Researcher: The surface this nanobody covers on NrdH-redoxin is a stretch of largely hydrophobic strands, bordered by loops and charged helical residues.

The target sequence is: MPAPRLTLLGKPGCHLCDDARAVVLEVAGERGLELEERDILQDPELLDRYAEEIPVLLIDDRVHTIWRVDPERLRRALDEREASA

The starting binder is: EVQLVESGGGLVQPGGSLTLSCAASGFTFIPEYMAWYRQAPGKKRELVAGIDIGGNTKYMDSVKGRFTISRDNAKNSVYLQMNSLRAEDTAVYYCATIEPDTTPLGGGPVFSLWGQGTLVTVSS

Structure prediction before any mutation:
Amino acid sequence: MPAPRLTLLGKPGCHLCDDARAVVLEVAGERGLELEERDILQDPELLDRYAEEIPVLLIDDRVHTIWRVDPERLRRALDEREASA
Amino acid sequence: EVQLVESGGGLVQPGGSLTLSCAASGFTFIPEYMAWYRQAPGKKRELVAGIDIGGNTKYMDSVKGRFTISRDNAKNSVYLQMNSLRAEDTAVYYCATIEPDTTPLGGGPVFSLWGQGTLVTVSS
């Protein structure tokens, strides 16, 4: 039904966040999906609350992974979401 | 009922070692992420170490090289080997995981399920 929403919580200058973004953009691109990025430095509540857990990748606002993104695990999660729709 | 139970805390001298254990019970699945956090009196709770289901780890800078996180997926258990302990490591140590369907943008923590903690005191 609706396309999955992909959200990456991170910040500039975060090496793990840069690595995660590259993987997510590759997988999202294969499927024509958009990636929303949230810079926690722009939101004091997010910064205070999540600075140690970034990068956080959400699918439909639910946590898929933190710290690192495995492309095959992400592909599988997106496939399972599509199959359930 | 899903629970995390920490054990292994205690009093130890500087330079000493402890092993913390966290047993997960009531889970019908293997948790994707397990982590240790700690909180010293008057301080914010902080991530100490994390481990994913594949065994990939993350450590805070001050414990890297001294602490080792590991897990036994068959027992849904996670461990923290703490070596070369220092006074600044004194804290209550908490085991935590991310429950399915955790939605952090609703205002809650990313790690949504927590144990009650085990006290580690490093003192001469």
């Amino acid at each position: 039904m609706p396309a999955p929403r992909l959200t990456l919580l991170g910040k500039p200058g975060c090496h793990l966040c840069d690595d995660a973004r590259a993987v997510v953009l590759e997988v999202a691109g294969e499927r024509g999906l958009e990636l929303e990025e949230r810079d926690i430095l722009q939101d004091p509540e997010l910064l205070d609350r999540y600075a140690e857990e970034i990068p956080v990748l959400l699918i439909d606002d639910r946590v898929h992974t933190i710290w690192r993104v495995d492309p095959e695990r992400l592909r599988r999660a997106l496939d399972e979401r599509e199959a359930s729709a | 009922e899903v629970q995390l139970v920490e054990s292994g805390g205690g009093l130890v001298q500087p330079g000493g070692s402890l092993t913390l254990s966290c047993a997960a019970s009531g889970f019908t699945f293997i948790p994707e992420y397990m982590a240790w956090y700690r909180q010293a009196p008057g301080k914010k709770r902080e991530l100490v170490a994390g481990i994913d289901i594949g065994g990939n780890t993350k450590y805070m800078d001050s414990v890297k090289g001294r602490f080792t996180i590991s897990r036994d997926n068959a027992k849904n258990s996670v461990y923290l080997q703490m070596n070369s302990l220092r006074a600044e490591d004194t804290a209550v140590y908490y085991c935590a995981t991310i429950e399915p369907d955790t939605t952090p943008l609703g205002g809650g923590p990313v790690f949504s399920l927590w144990g009650q903690g085990t006290l580690v005191t490093v003192s001469s």

How do they meet?

Modeller: All structures and binding effects here are inferred by computation, not observed. Numbering runs sequentially along each chain, without an antibody scheme. The binder's CDR3 covers target Y50, L58, V63 and I66, while CDR1 and CDR2 gather around target W67. The framework meets target D48, E52 and E53.

Researcher: With that as the working design, what about G to Y at position 107 and G to L at position 108, in CDR3?

Modeller: Predicted affinity is much lower. Binder G107 only grazes target R49 and Y50, whereas tyrosine reaches target R38 and L46. Position 108 keeps its backbone hydrogen bond, but binder D101 loses its salt bridge to target R62. The added bulk may disturb the loop.

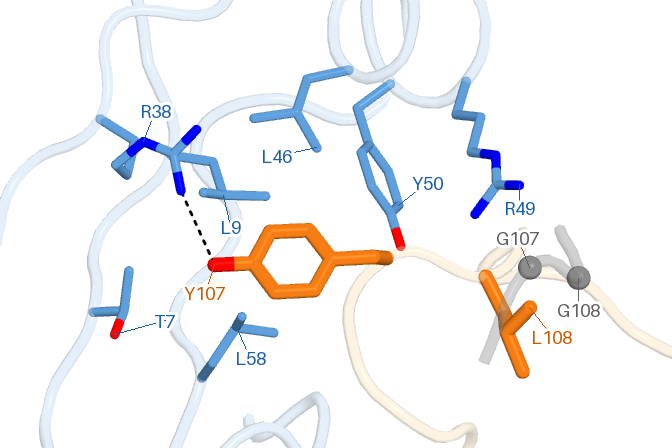
G to Y at position 107 and G to L at position 108 near target R38, L46 and Y50, with the old binder overlaid on the new pose (old side chains gray, new orange, target blue). Here and below, any dashes link polar atoms that lie close in one sampled model; the description keeps to bonds found in a majority of the models.

Researcher: And Y to F at position 33, in CDR1, with I to K at position 98, in CDR3?

Modeller: The pair is predicted to impair binding. Phenylalanine still lies against target T65, I66 and W67, but lacks tyrosine's hydrogen bonds. Lysine gives up isoleucine's packing on target V63 and I66 and brings charge to a hydrophobic patch. Either could be responsible.

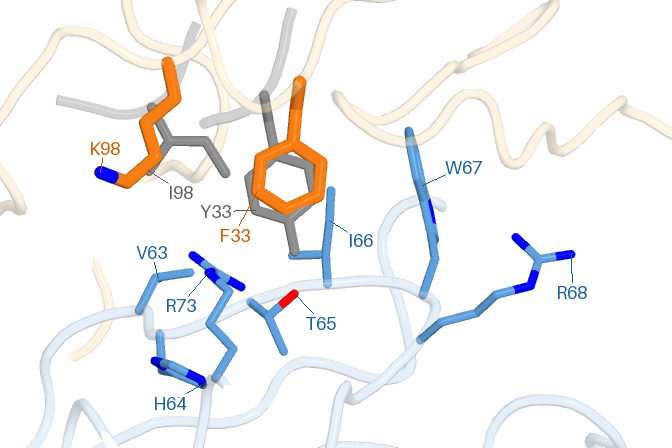
Y to F at position 33 and I to K at position 98, with target V63, T65 and I66.

Researcher: What about P to L at position 104, in CDR3?

Modeller: Predicted affinity is higher, and this becomes the working design. Leucine keeps proline's contacts with target Y50, L58 and V63, trading a backbone hydrogen bond to Y50 for one to the backbone of target D61. Unlike proline, leucine has a backbone NH to donate, which may explain the gain.

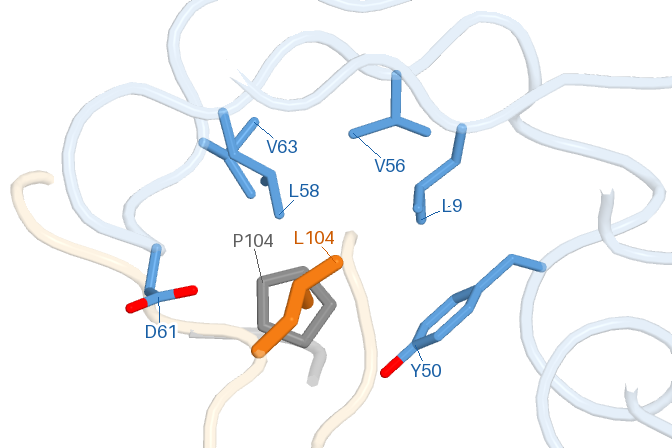
P to L at position 104, among target Y50, L58, D61 and V63.

Researcher: In CDR2, G to I at position 50 with K to L at position 58?

Modeller: Predicted affinity is far lower. Originally binder G50 brushes target W67 and binder K58 rests against it. The variant cannot be placed reliably, so there are no new contacts to explain the loss.

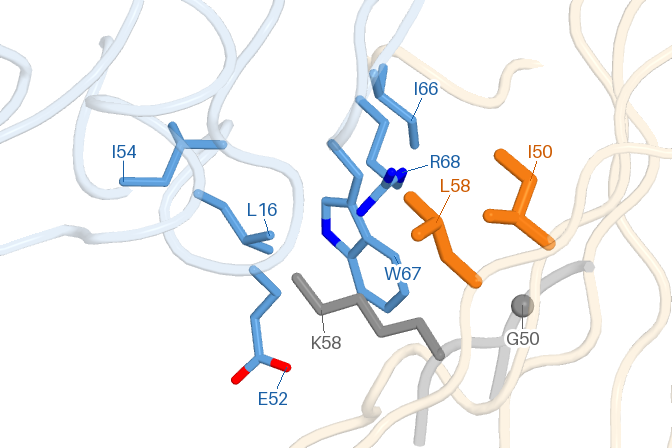
G to I at position 50 and K to L at position 58, with target E52 and W67.

Researcher: And K to I at position 58 alone?

Modeller: It is predicted to impair binding severely. Isoleucine keeps contact with target W67 and adds R68, but the binder shifts, and its Y37 loses a hydrogen bond to target E53. A branched side chain may fit less easily than flexible lysine.

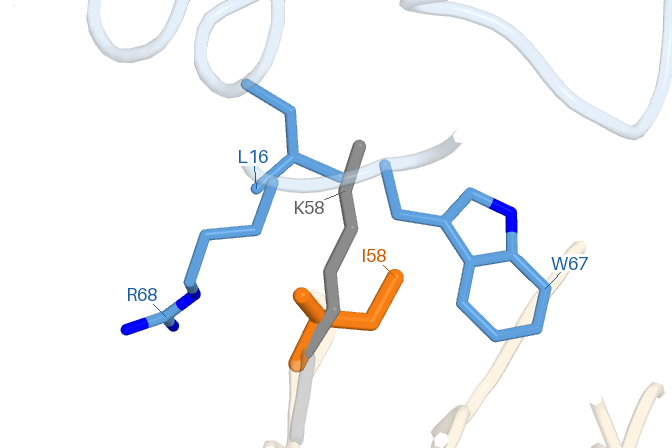
K to I at position 58 near target W67 and R68, with the old binder overlaid on the new pose.

Researcher: Back in CDR3, G to V at position 107?

Modeller: Much lower predicted affinity. Valine, like glycine, only skims target R49 and Y50. However, the backbone pairing with target V63 slips from binder T102 to T103, and binder L104 leaves Y50, suggesting a rearranged loop.

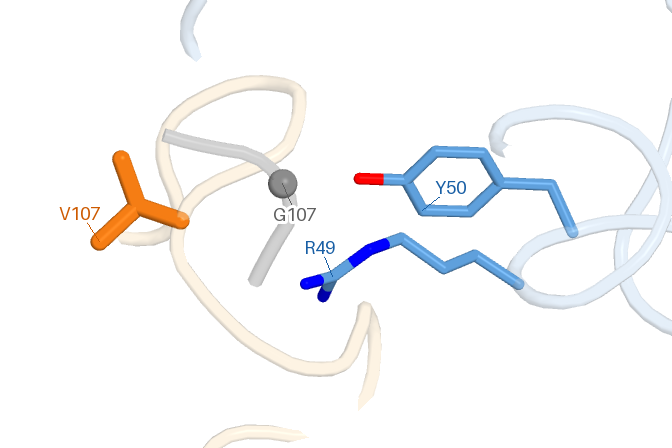
G to V at position 107, beside target R49 and Y50.

Researcher: Next door, G to R at position 106?

Modeller: This mutation is predicted to impair binding greatly. Glycine has no stable contact, and arginine merely brushes target R49, a like charge. Binder T102 and T103 lose their hydrogen bonds to the target backbone, so the glycine may matter for loop shape.

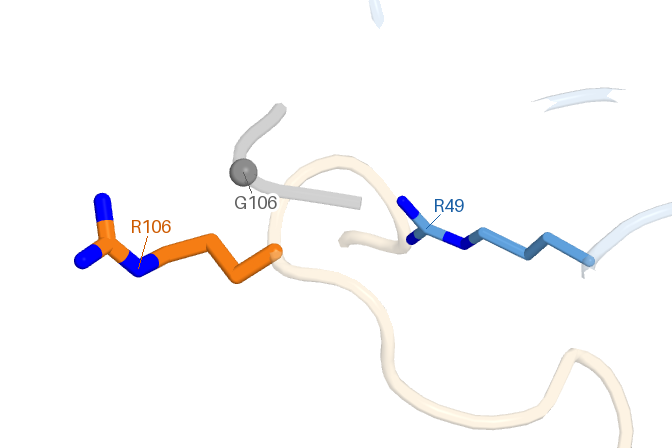
G to R at position 106, beside target R49.

Researcher: What does G to Y at position 107 do by itself?

Modeller: Predicted affinity is again far lower. Tyrosine only grazes target R49, without glycine's light touch on Y50, while binder E32 and I98 lose their packing on target R73 and V63. The ring seems to disrupt more than it adds.

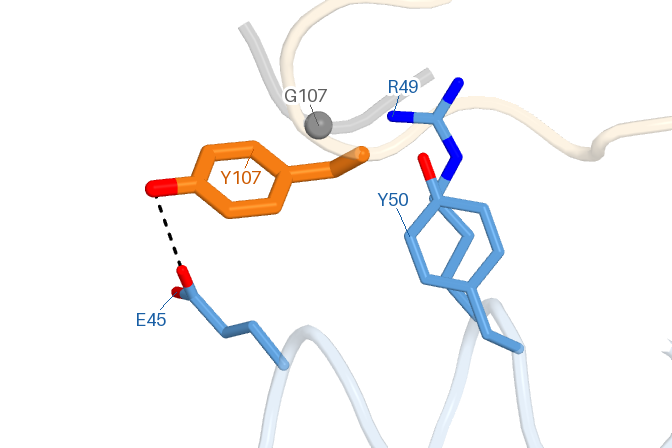
G to Y at position 107, near target E45, R49 and Y50.

Researcher: In CDR1, E to Y at position 32?

Modeller: Predicted affinity is essentially unchanged, and E32 stays. Tyrosine lies against target R73 as glutamate does, without the salt bridge. That bridge may be worth little, or the ring may compensate.

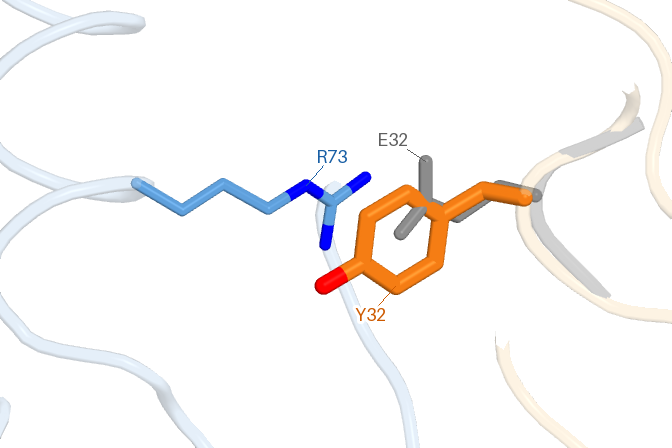
E to Y at position 32, beside target R73.

Researcher: How about L to Y at position 104 with P to I at position 109?

Modeller: Together they are predicted to impair binding heavily. Binder L104 normally nestles among target Y50, L58 and V63, with binder P109 just reaching Y50. No trustworthy pose emerges for the variant, leaving the cause open.

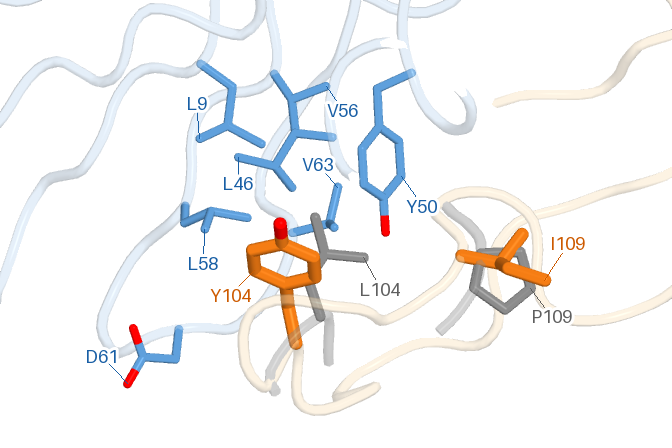
L to Y at position 104 and P to I at position 109, with target Y50, L58 and V63.

Researcher: And T to V at position 103?

Modeller: Predicted affinity is much lower. Valine has threonine's shape and touches target D61 and R62, but lacks the hydroxyl that bonds to the D61 backbone. This charged edge may prefer a polar neighbour.

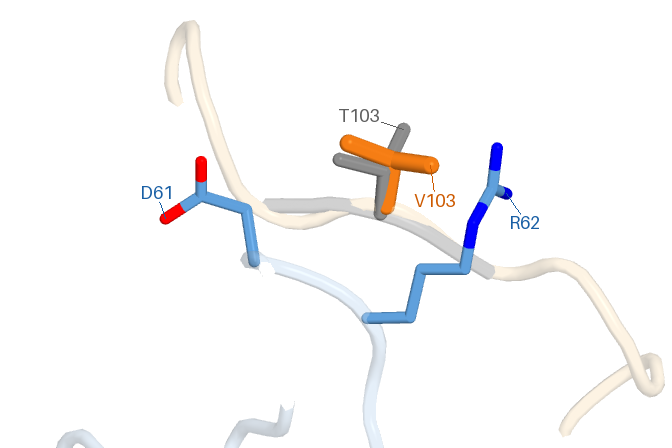
T to V at position 103, beside target D61 and R62.

Researcher: What about G to Q at position 107?

Modeller: It is predicted to impair binding sharply. Glutamine makes the same faint contacts as glycine, and the backbone pairing with target V63 slips as it does with valine here. Polarity apparently does not make a side chain acceptable.

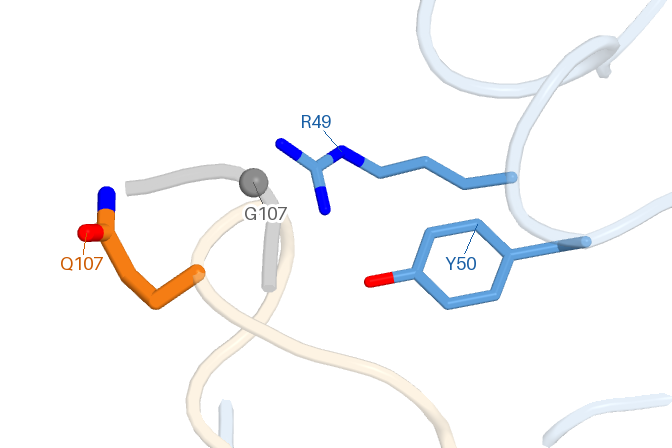
G to Q at position 107, beside target R49 and Y50.

Researcher: And K to H at position 58 with L to F at position 104?

Modeller: Far lower predicted affinity. Histidine retains lysine's contact with target W67. Phenylalanine makes a backbone hydrogen bond to target Y50, but loses leucine's packing and its bond to target D61. The ring may be too large, though neither mutation is isolated.

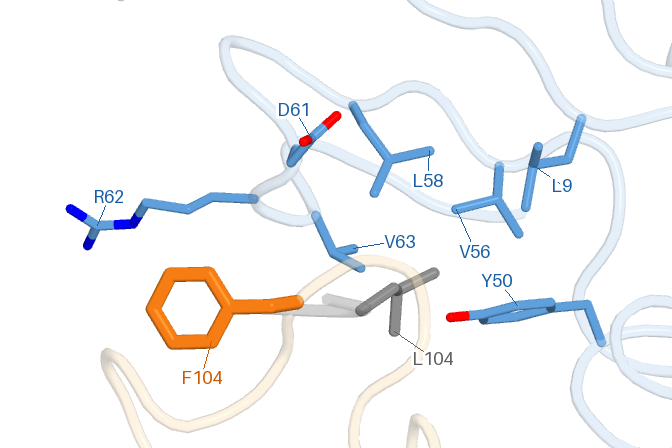
L to F at position 104, among target Y50, L58, D61 and V63.

Researcher: What of E to Q at position 32 with G to D at position 107?

Modeller: This variant's predicted affinity is much lower. Glutamine stays against target R73 without the salt bridge. Aspartate gains one with target R49, but binder K44 loses its bridge to target D48. Given the other variants, I suspect the missing glycine.

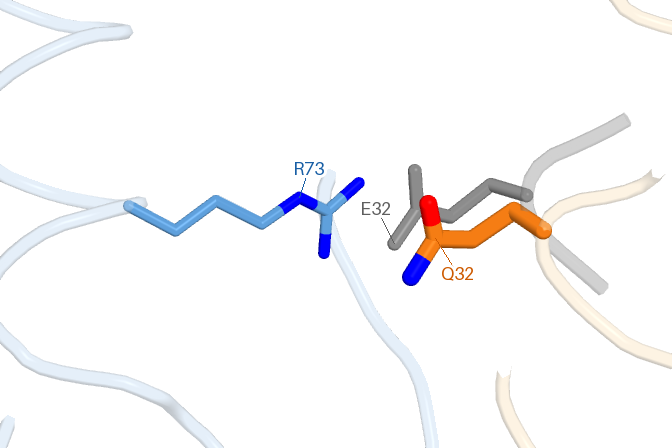
E to Q at position 32, beside target R73.

Researcher: And N to F at position 56, in CDR2, with T to S at position 103?

Modeller: The pair is predicted to improve binding, and both join the working design. Asparagine has no lasting contact, whereas phenylalanine lies against target L16, W67 and R68. Serine touches target R62 and stays polar, though threonine's bond to target D61 goes. Binder K58 also gains a hydrogen bond to the backbone of target E52. The aromatic packing plausibly helps, but the credit cannot be divided.

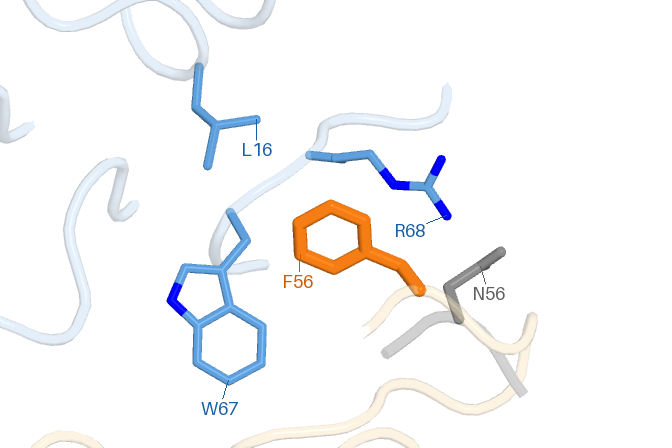
N to F at position 56, with target L16, W67 and R68.

Researcher: On this background, what does K to I at position 58 do?

Modeller: Predicted affinity is far lower here too. Isoleucine touches target W67 but cannot make lysine's bond to target E52, and binder F56 parts from target L16. Contact with W67 alone seems insufficient.

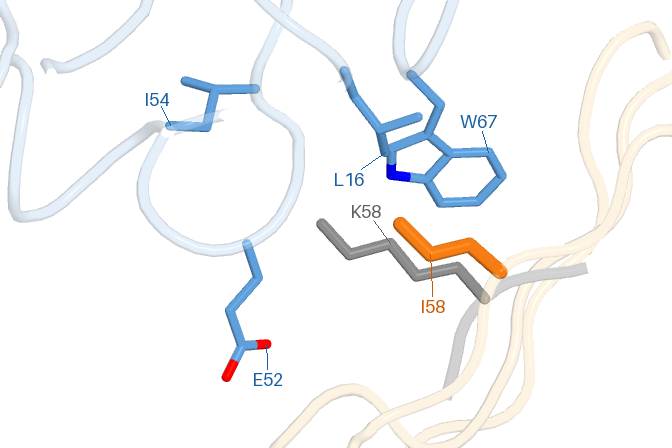
K to I at position 58, with target L16, E52 and W67.

Researcher: And Y to H at position 33?

Modeller: It is predicted to improve binding, and it is kept. Histidine preserves the packing on target T65, I66 and W67 and the hydrogen bond to the I66 backbone, dropping the one to T65. Binder V110 also gains contact with I66. A smaller ring that still donates a hydrogen bond may fit more comfortably.

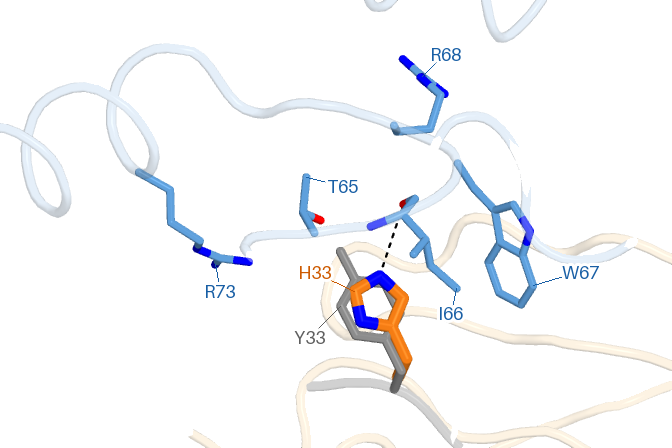
Y to H at position 33, beside target T65, I66 and W67.

Researcher: Which design is best overall?

Modeller: The one carrying H33, F56, S103 and L104, whose predicted affinity is much higher than the starting binder's: EVQLVESGGGLVQPGGSLTLSCAASGFTFIPEHMAWYRQAPGKKRELVAGIDIGGFTKYMDSVKGRFTISRDNAKNSVYLQMNSLRAEDTAVYYCATIEPDTSLLGGGPVFSLWGQGTLVTVSS

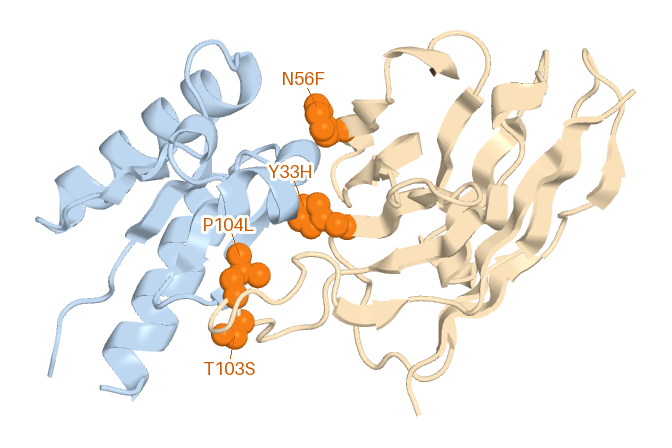
The final complex, with the target pale blue, the binder pale orange and side chains that differ from the start as orange spheres.

Researcher: So what does this target want from a binder?

Modeller: The predictions favor leucine at position 104 against target Y50, L58 and V63, with binder T102 paired to the V63 backbone and hydrophobic I98, V110 and F111 covering target I66. Around target W67, they favor a hydrogen-bonding ring at position 33, lysine at 58 and probably an aromatic at 56. Position 103 appears to suit a small polar side chain, while 32 tolerates tyrosine. They argue against replacing binder G106 or G107, and less certainly against aromatics at 104 or charge at 98.